# Mutations in a Minibinder for the X-Tfes XVIPCD Domain

The target is the X-Tfes XVIPCD domain-containing protein from *Xanthomonas*.

Target sequence: MPPRQGAVSPLQDPLHRQAEDAVRRLEQGLGRDYDANSARLAASSAHLAKEHGLSRIDHVVLSEKTKSVQQGENVFVIEGALSDPAHKMAHMKTNDAIAQPVEQSLAQLQALGETQRQQQSQQQEQQEQQREQSITPQHRMV

Starting binder, the first baseline: QSEEEKILEEIFGDEDAYQYILNNGLSEKQKSDFRNLRFQFKQGVLSAKDIVKANPDLVKVLKKLAKEFKKLKQ

Structure prediction before any mutation:
């Protein structure tokens, strides 16, 4: 059985679902309701994660005030445990993340996913063509 | 606030201390961990308390190196 191909209906990108869950936890921890800005942040976070090669989103957190950073100035999207030094992460300005409509961020997420799949398929086809030149027979198996 | 927390805040906020520690006495994994933790600390994502709690062995090494750096500055 081929892996996860031929889905019956358009599926929400797993990164988007994970971002929504992480942002809901962020808002709950801040004592805030999930609102339109939360939805924009989740969609932007999903796109940022895919853009930076994250395979999942475990946390979305806001920066705290420091000498050089205002409270909540940056948002961080994290794969892995927050305090695990080996986690993967990406960040952006919070104001940028909430400035873009959800639909635009989701369109970018979808387009990036399609581009990445096409590039991977082309690289695989080129590698298979090079191996065929090395006299390794390939036959379709039914 | 513990001594380890104060030391972390000092070394993360002092570029000279940070560079000394990064380049002396850490394994490649410890260097990567140290860079990541400093970045998150400076961005306000992790507190010194969070780092000490989750990384006790690394913090012991960082404390030793921080004391060596202070001796070199004298």
């Amino acid at each position: 059985m081929p892996p996860r191909q031929g889905a019956v209906s358009p599926l929400q990108d797993p990164l988007h679902r994970q971002a929504e869950d992480a942002v809901r936890r962020l808002e709950q921890g801040l004592g805030r309701d999930y609102d339109a800005n939360s939805a924009r942040l989740a969609a932007s976070s999903a796109h940022l994660a895919k853009e930076h090669g994250l395979s999942r989103i475990d946390h979305v957190v806001l920066s705290e005030k420091t000498k050089s950073v205002q409270q909540g100035e940056n948002v961080f999207v994290i794969e892995g445990a927050l305090s695990d030094p080996a986690h993967k992460m990406a960040h952006m300005k919070t104001n940028d993340a909430i400035a873009q409509p959800v639909e635009q961020s989701l369109a970018q997420l979808q387009a990036l996913g399609e581009t990445q799949r096409q590039q991977q398929s082309q690289q695989q086809e080129q590698q298979e063509q090079q191996r065929e030149q090395s006299i390794t027979p390939q036959h379709r198996m039914v | 606030q513990s001594e380890e927390e104060k030391i972390l805040e000092e070394i993360f906020g002092d570029e000279d201390a940070y560079q000394y520690i990064l380049n002396n006495g850490l394994s490649e994994k410890q260097k990567s961990d140290f860079r990541n933790l400093r970045f998150q600390f400076k961005q306000g994502v992790l507190s010194a308390k969070d780092i000490v709690k989750a990384n006790p062995d690394l913090v012991k090494v960082l404390k030793k190196l921080a004391k060596e750096f202070k001796k070199l500055k004298q």

Every structure and every binding outcome below is computed; none has been measured.

## D16E/Q19D/F39W/Q40Y

What happens when two mutations in helix 2, D16E and Q19D, join two aromatic ones in helix 3, F39W and Q40Y?

Prediction: the variant scores below the baseline, which stays as it is. In the baseline, binder F39 lies against target F76, M89 and H91, while Q40 hydrogen-bonds to H87 and touches M89. D16 and Q19 have no steady target contact. With the mutations, the model finds no dependable placement. W39 is larger than F39 and may fit poorly, but four changes together leave no single culprit.

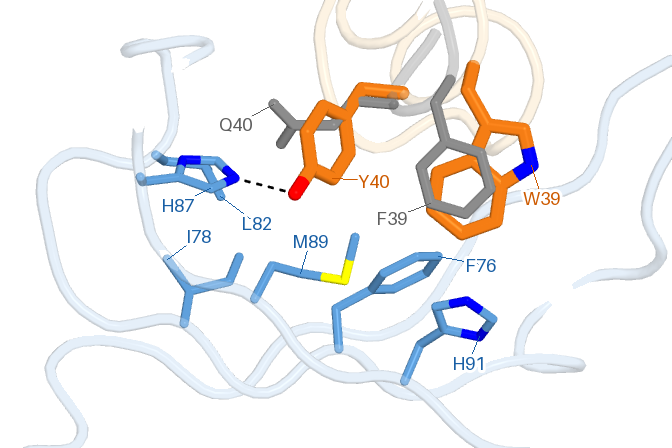
F39W and Q40Y near target F76, H87, M89 and H91, with the old side chains gray, the new ones orange and the target's residues blue. The close-ups each come from a single predicted structure, whose polar contacts are dashed; the text counts only contacts that most of the models share.

## Q40D/K42L/N55F

Can helix 3 take Q40D and K42L while the loop after helix 4 takes N55F?

Prediction: strongly deleterious, so the baseline is kept. Q40 bonds to H87 and rests on M89, K42 uses its backbone to hydrogen-bond to T66, and N55 sits against P85. None of these contacts can be read reliably in the variant. D40 is shorter than Q40 and carries a negative charge, so it may replace it badly at H87 and M89.

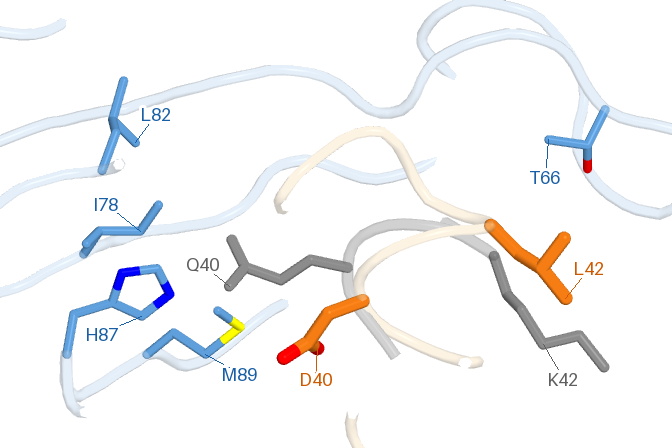
Q40D and K42L, drawn with target T66, H87 and M89.

## D33N/L37I/G44T/A54K

Two mild swaps in helix 3, D33N and L37I, come with G44T in the following loop and A54K in helix 4. Does the set help?

Prediction: it is heavily disfavored by the calculation, and the baseline is unchanged. D33 and L37 both rest on P85, G44 only grazes E64 and T66, and A54 just meets S83. The variant has no trustworthy pose. K54 puts a long, charged side chain where a very small one sat, which may be hard to accommodate.

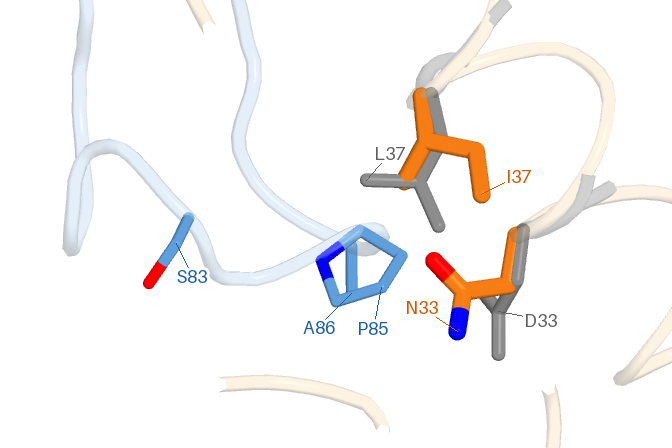
D33N and L37I near target S83, P85 and A86, with the variant laid onto the earlier design's pose.

## D33G/Q40Y/G44A

What if D33 shrinks to glycine, Q40 becomes tyrosine and G44 gains a methyl group?

Prediction: neutral, so the baseline does not move. G33 now only brushes P85 and A86. Y40 keeps the hydrogen bond to H87 and the contact with M89, and adds F76; A44 settles against T66. Elsewhere, K29 reaches A86, N36 bonds to the backbone of H87 and V45 meets S63, but Q43 leaves F76 and L46 leaves S83. Gains and losses may roughly cancel.

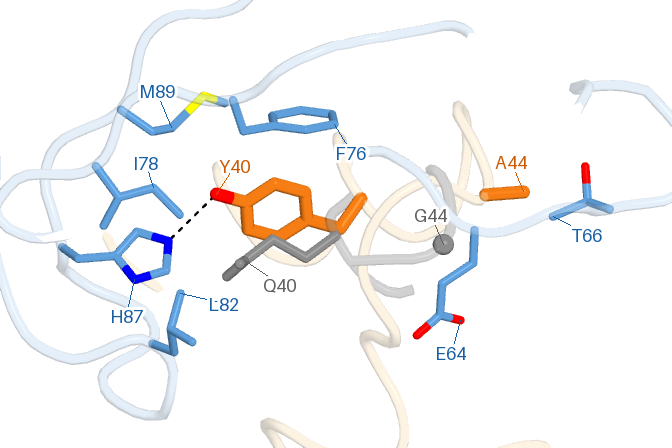
Q40Y and G44A, with target T66, F76, H87 and M89 among the residues drawn.

## F39W/F41L/Q43R/V45A

Three helix 3 mutations, F39W, F41L and Q43R, are combined with V45A in the next loop. Is predicted affinity higher or lower?

Prediction: much lower, and the baseline holds. F39 touches F76, M89 and H91; Q43 hydrogen-bonds to N74 and lies on F76; V45 covers V61 and F76. F41 has no steady target contact. The variant's placement is too uncertain to interpret. A45 offers less nonpolar surface than V45, a likely handicap beside V61 and F76, though its share of the loss is unknown.

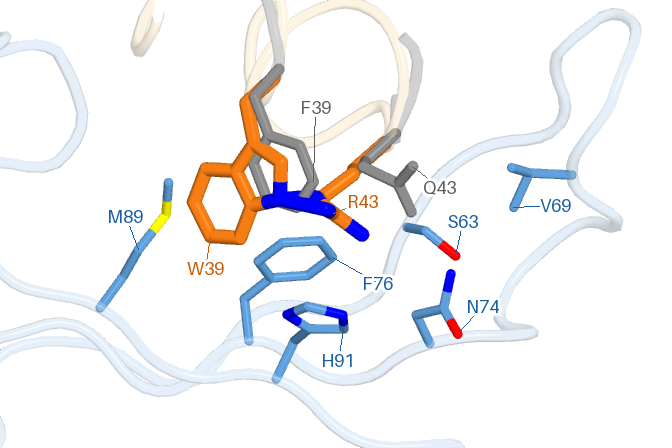
F39W and Q43R near target N74, F76, M89 and H91, with the variant laid onto the earlier design's pose.

## I7F/L46P

I7F lies in helix 1 and L46P in helix 4. How does the pair fare?

Prediction: far below the baseline, which remains in place. I7 has no steady target contact, whereas L46 rests against L82 and S83. The model loses its confident pose, and the contacts cannot show whether F7, P46 or the combination is responsible.

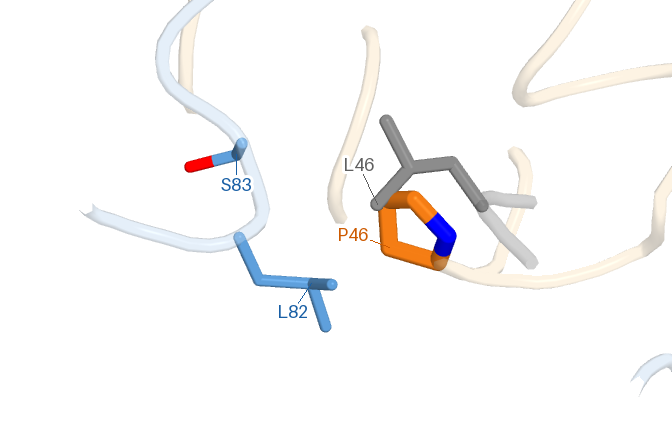
L46P beside target L82 and S83, with the variant laid onto the earlier design's pose.

## F34L/Q43L

Would leucine serve at two helix 3 positions, through F34L and Q43L?

Prediction: this variant is expected to reduce affinity sharply, and neither mutation is kept. F34 has no steady target contact. Q43 bonds to N74 and sits on F76, and no reliable pose shows what L43 does instead. Leucine's side chain cannot hydrogen-bond, so the link to N74 is probably lost.

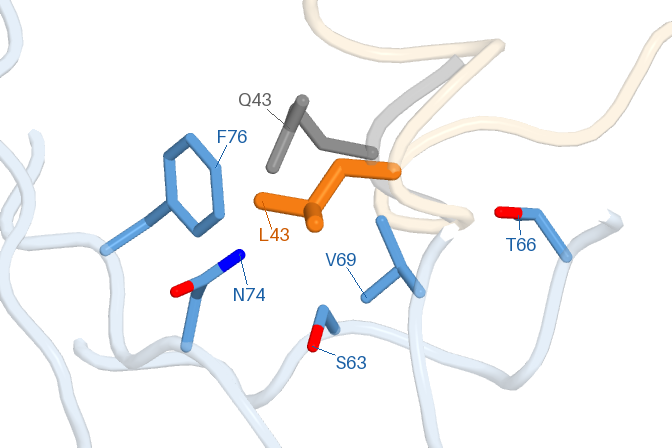
Q43L near target N74 and F76, with the variant laid onto the earlier design's pose.

## N36M/F39H/F41L/G44D

Helix 3 takes N36M, F39H and F41L, and the loop takes G44D. Better or worse?

Prediction: far worse, so the baseline stands. The side chain of N36 hydrogen-bonds to the backbone of P85, F39 covers F76, M89 and H91, and G44 skims E64 and T66. F41 does not steadily touch the target. The variant has no settled pose. M36 cannot make N36's hydrogen bond, which may be part of the cost.

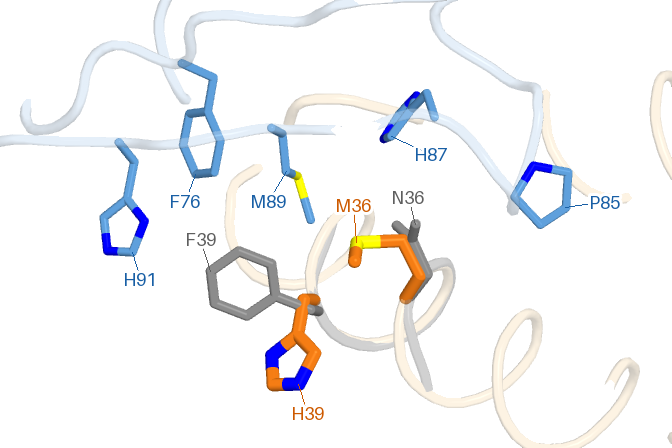
N36M and F39H near target F76, P85, M89 and H91, with the variant laid onto the earlier design's pose.

## F41I/L46Q

What do F41I in helix 3 and L46Q in helix 4 do together?

Prediction: strongly deleterious; the baseline is retained. L46 lies on L82 and S83, while F41 has no steady target contact. The modelled complex becomes unreliable. Q46 is polar where L46 was greasy, plausibly a poorer partner for L82, but F41I may matter too.

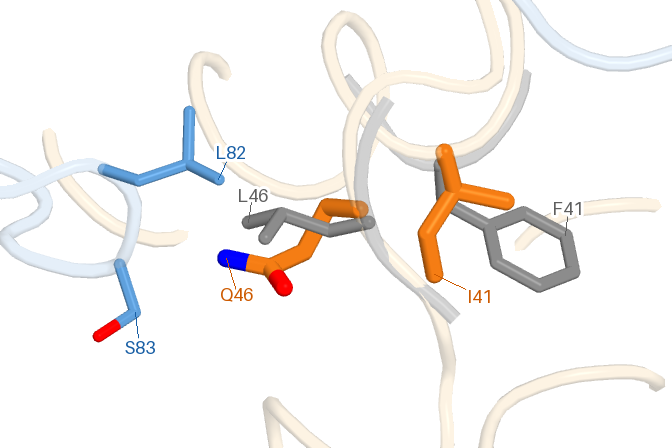
F41I and L46Q, drawn with target L82 and S83, with the variant laid onto the earlier design's pose.

## D33P/Q40N/V45A

Now D33P and Q40N alter helix 3, and V45A trims the loop. Does the calculation approve?

Prediction: no, it disfavors the variant by a wide margin, and the baseline stays. D33 meets P85, Q40 bonds to H87 and touches M89, and V45 covers V61 and F76. With all three changed, no placement is convincing. N40 is shorter than Q40 and may reach H87 and M89 less well.

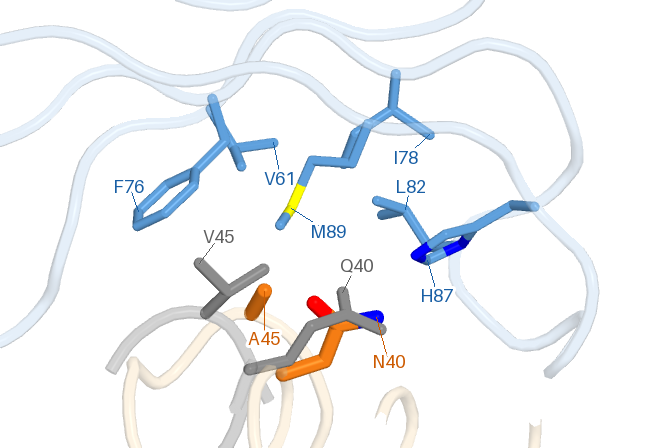
Q40N and V45A, drawn with target V61, F76, H87 and M89.

## F41Y/Q43E/L46P/A54S

F41Y and Q43E fall in helix 3, L46P and A54S in helix 4. Where does this variant land?

Prediction: well below the baseline, which is left alone. Q43 contacts N74 and F76, L46 rests on L82 and S83, A54 grazes S83, and F41 has no steady target contact. The pose is again not dependable. E43 places a negative charge beside F76, a possible weakness, but the four effects cannot be separated.

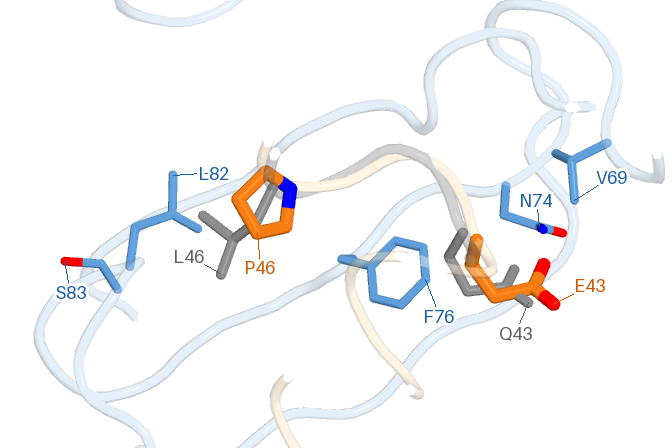
Q43E and L46P near target N74, F76, L82 and S83, with the variant laid onto the earlier design's pose.

## Q43V/G44A/L46Q/A54L

What follows from Q43V in helix 3, G44A in the loop, and L46Q and A54L in helix 4?

Prediction: a large drop in predicted affinity; nothing is carried forward. Q43 had N74 and F76, L46 had L82 and S83, and G44 and A54 made only faint contacts, with E64 and T66 and with S83. The model cannot place the variant with confidence. V43's side chain cannot hydrogen-bond to N74, one probable loss among several.

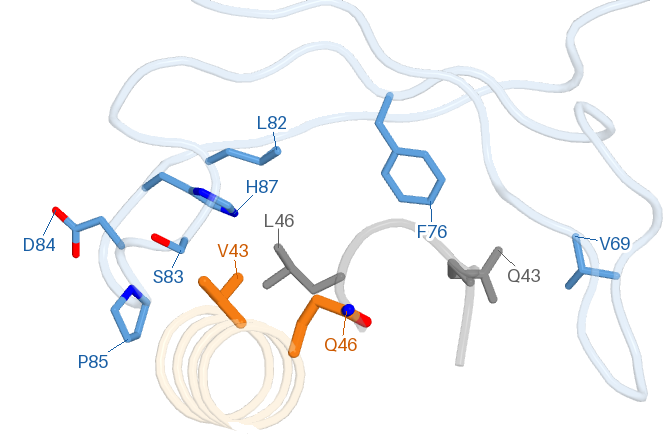
Q43V and L46Q near target F76, L82 and S83, with the variant laid onto the earlier design's pose.

## Q40W/K42E/D50I/F69Y

Q40W and K42E are in helix 3, D50I in helix 4 and F69Y in helix 5. Do they improve the design?

Prediction: beneficial, and all four mutations enter the new baseline. W40 keeps the hydrogen bond to H87 and the contact with M89, and spreads onto F76 and I78. E42 still hydrogen-bonds to T66 through its backbone. I50 now grazes S83, where D50 had no steady contact, and position 69 stays clear of the target. Tryptophan's broad aromatic surface probably helps, although it was not tested alone.

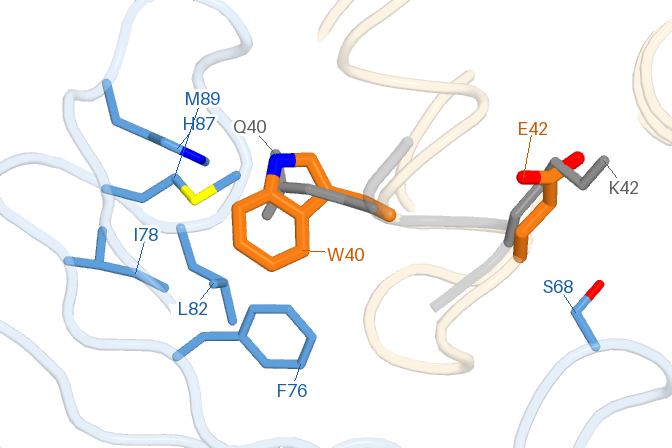
Q40W and K42E, with target F76, I78, H87 and M89 among the residues drawn.

## E42Y/V45W

Can the new baseline take two more aromatics, E42Y in helix 3 and V45W in the loop?

Prediction: the variant scores far below it, so E42 and V45 remain. E42 bonds to T66 through its backbone, and V45 nestles against V61, F76 and L82. No clear pose survives the change. W45 is much bulkier than V45 and may not fit there, though Y42 could also contribute.

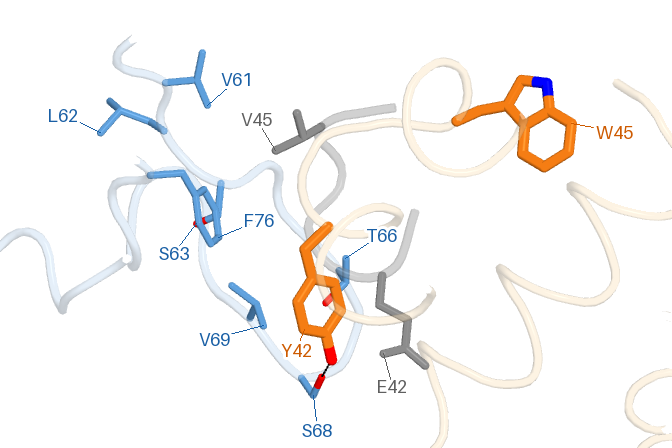
E42Y and V45W, drawn with target V61, T66 and F76.

## L46P/D57E

L46P returns in helix 4, this time with D57E in helix 5. What now?

Prediction: predicted affinity is far higher, and both mutations join the baseline. L46 touched only S83; P46 lies against V61, L62 and E64 as the whole pose shifts. G44 and E64 pair backbone to backbone, and S47 meets L82 and hydrogen-bonds to H87. In exchange, L37 leaves P85, and F39 and W40 leave F76. Position 57 has no steady target contact before or after. The new contacts around P46 probably outweigh the lost ones. Why proline fails in the earlier combinations is not clear from the contacts.

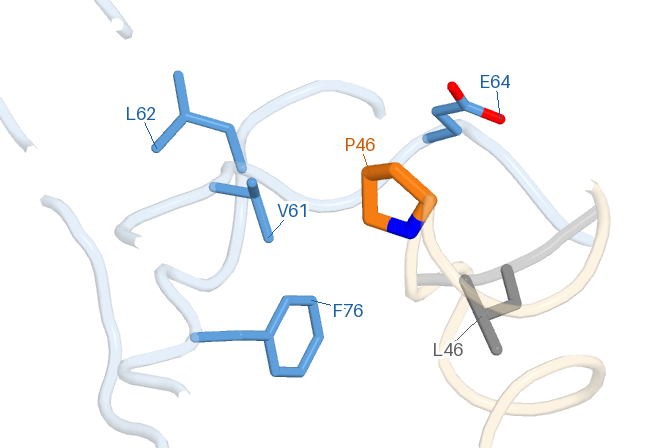
L46P near target V61, L62 and E64, with the old binder laid onto the new pose.

## D16E/I51V/A54S

Three small changes follow: D16E in helix 2, with I51V and A54S in helix 4. Do they matter?

Prediction: they are expected to enhance affinity, and all three are carried forward. V51 keeps S83 and P85 but gives up I51's contact with D84. S54 stays against S83, as A54 did, and E16 remains away from the target. Elsewhere, W40 reaches P85, E42's backbone also bonds to S68, and V45 meets M89. Small side chains may suit the surface around S83, but no one mutation can claim the gain.

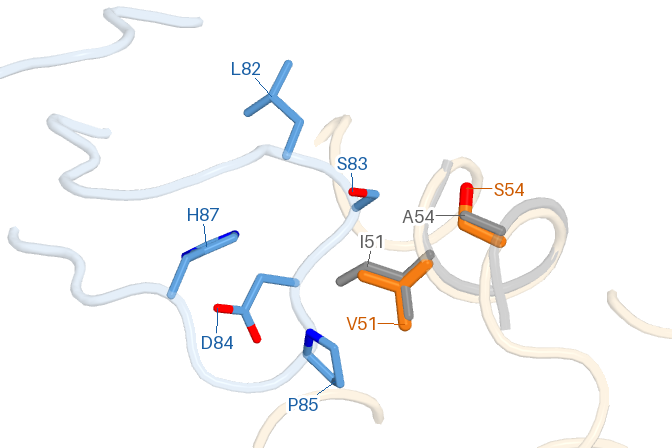
I51V and A54S near target S83, D84 and P85.

## D33F/P46M/S47L

What if three larger side chains go in, D33F in helix 3 and P46M and S47L in helix 4?

Prediction: heavily deleterious, and the baseline is untouched. F33 still rests on P85. M46 holds E64, partly through a backbone hydrogen bond, but loses V61 and L62. L47 gives up L82 and the bond to H87, and merely skims V61 and F76. Q43 regains its bond to N74, yet W40 leaves P85, E42 leaves S68 and G44 loses its pairing with E64. Leucine cannot replace serine's hydrogen bond to H87, a likely part of the cost.

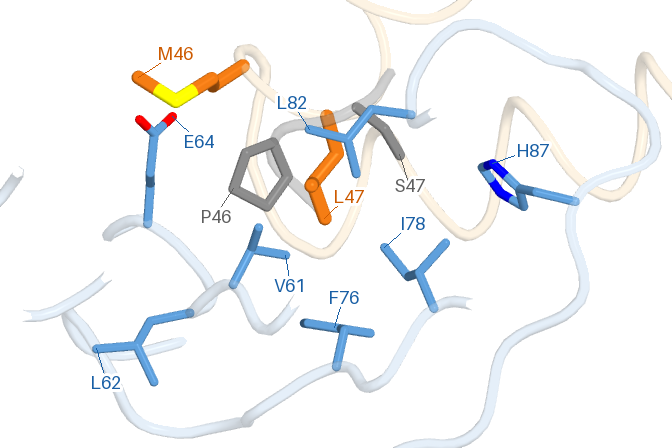
P46M and S47L, with target V61, L62, E64, L82 and H87 among the residues drawn.

## E42I/P46H/N55H

How does the baseline respond to E42I in helix 3, P46H in helix 4 and N55H in the loop beyond?

Prediction: predicted affinity falls steeply, and none is adopted. E42's backbone bonds to T66 and S68, P46 covers V61, L62 and E64, and N55 rests on P85 while its side chain bonds to the backbone of S83. The variant has no reliable pose. H46 is more polar than P46, perhaps a poorer match for V61 and L62.

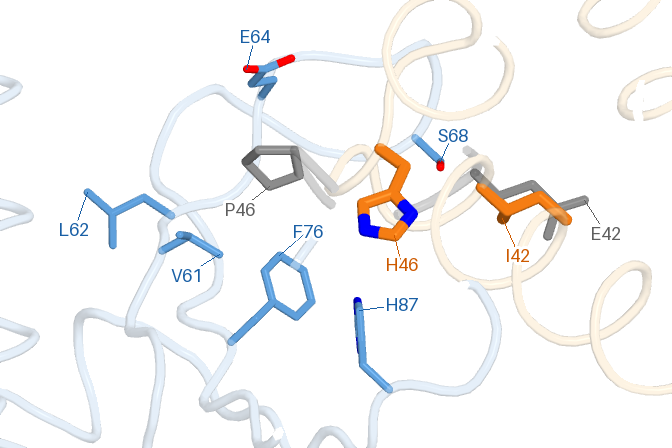
E42I and P46H near target V61, L62, E64 and S68, with the variant laid onto the earlier design's pose.

## I50V/V51Y

Two neighbors in helix 4 change: I50V gets smaller, V51Y much larger. What is the result?

Prediction: far below the baseline, which keeps I50 and V51. V50 still touches L82 and S83, but Y51 holds only P85 and loses S83. W40 leaves M89, S54 leaves S83 and N55 leaves P85. Tyrosine's bulk may push neighboring contacts apart, though I50V was not tested separately.

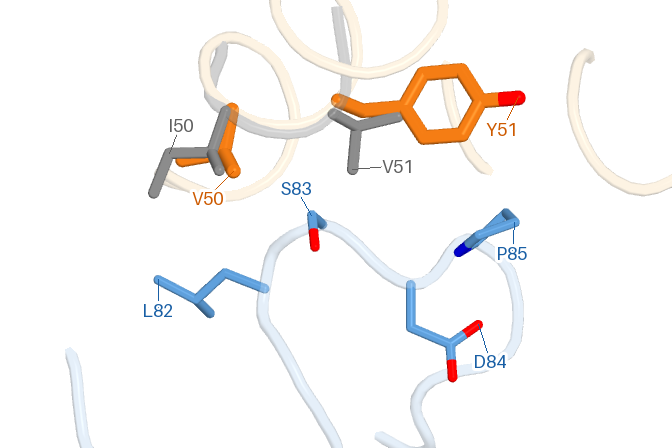
I50V and V51Y, drawn with target L82, S83, D84 and P85.

## The final baseline

The best design carries D16E, Q40W, K42E, L46P, D50I, I51V, A54S, D57E and F69Y, and it scores far above the starting binder in the calculation.

Final binder: QSEEEKILEEIFGDEEAYQYILNNGLSEKQKSDFRNLRFWFEQGVPSAKIVVKSNPELVKVLKKLAKEYKKLKQ

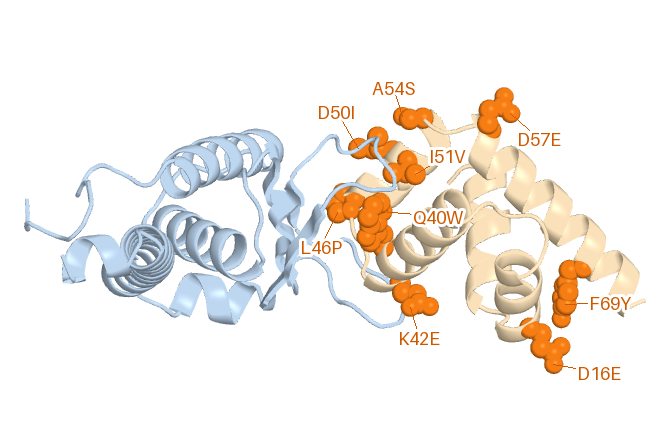
The whole final complex, with the target pale blue, the binder pale orange and the side chains that differ from the start as orange spheres.

## What this target wants from a binder

The predictions favor a broad aromatic at position 40, where W40 lies against P85, H87 and M89. Tyrosine gives mixed results there, and the shorter D40 and N40 appear only in failing variants. F39, against M89 and H91, is best left alone: tryptophan and histidine both fail, always in company.

Position 46 favors proline against V61, L62 and E64, but only in the later background. Glutamine, histidine and methionine fare badly in their combinations. Beside it, S47 is worth keeping for H87 and L82, and K49 forms a salt bridge with E64.

Around S83 and P85, the predictions favor compact side chains: V51 and S54, with I50 reaching L82. Lysine or leucine at 54 and tyrosine at 51 all occur in poor variants. N36 and N55 suit the target's backbone at P85 and S83, respectively, through side-chain hydrogen bonds.

V45 should stay a mid-sized nonpolar residue, since alanine and tryptophan both accompany losses. Q43, against F76, has no successful replacement. Position 42 accepts lysine or glutamate, while leucine, isoleucine and tyrosine appear only in failures; its hydrogen bonds to T66 and S68 come from the backbone. F41 has no steady target contact, yet every variant that changes it does badly, so caution is sensible there too.

Most of these mutations were tested in groups, so each preference is a lead to test alone, not a settled rule.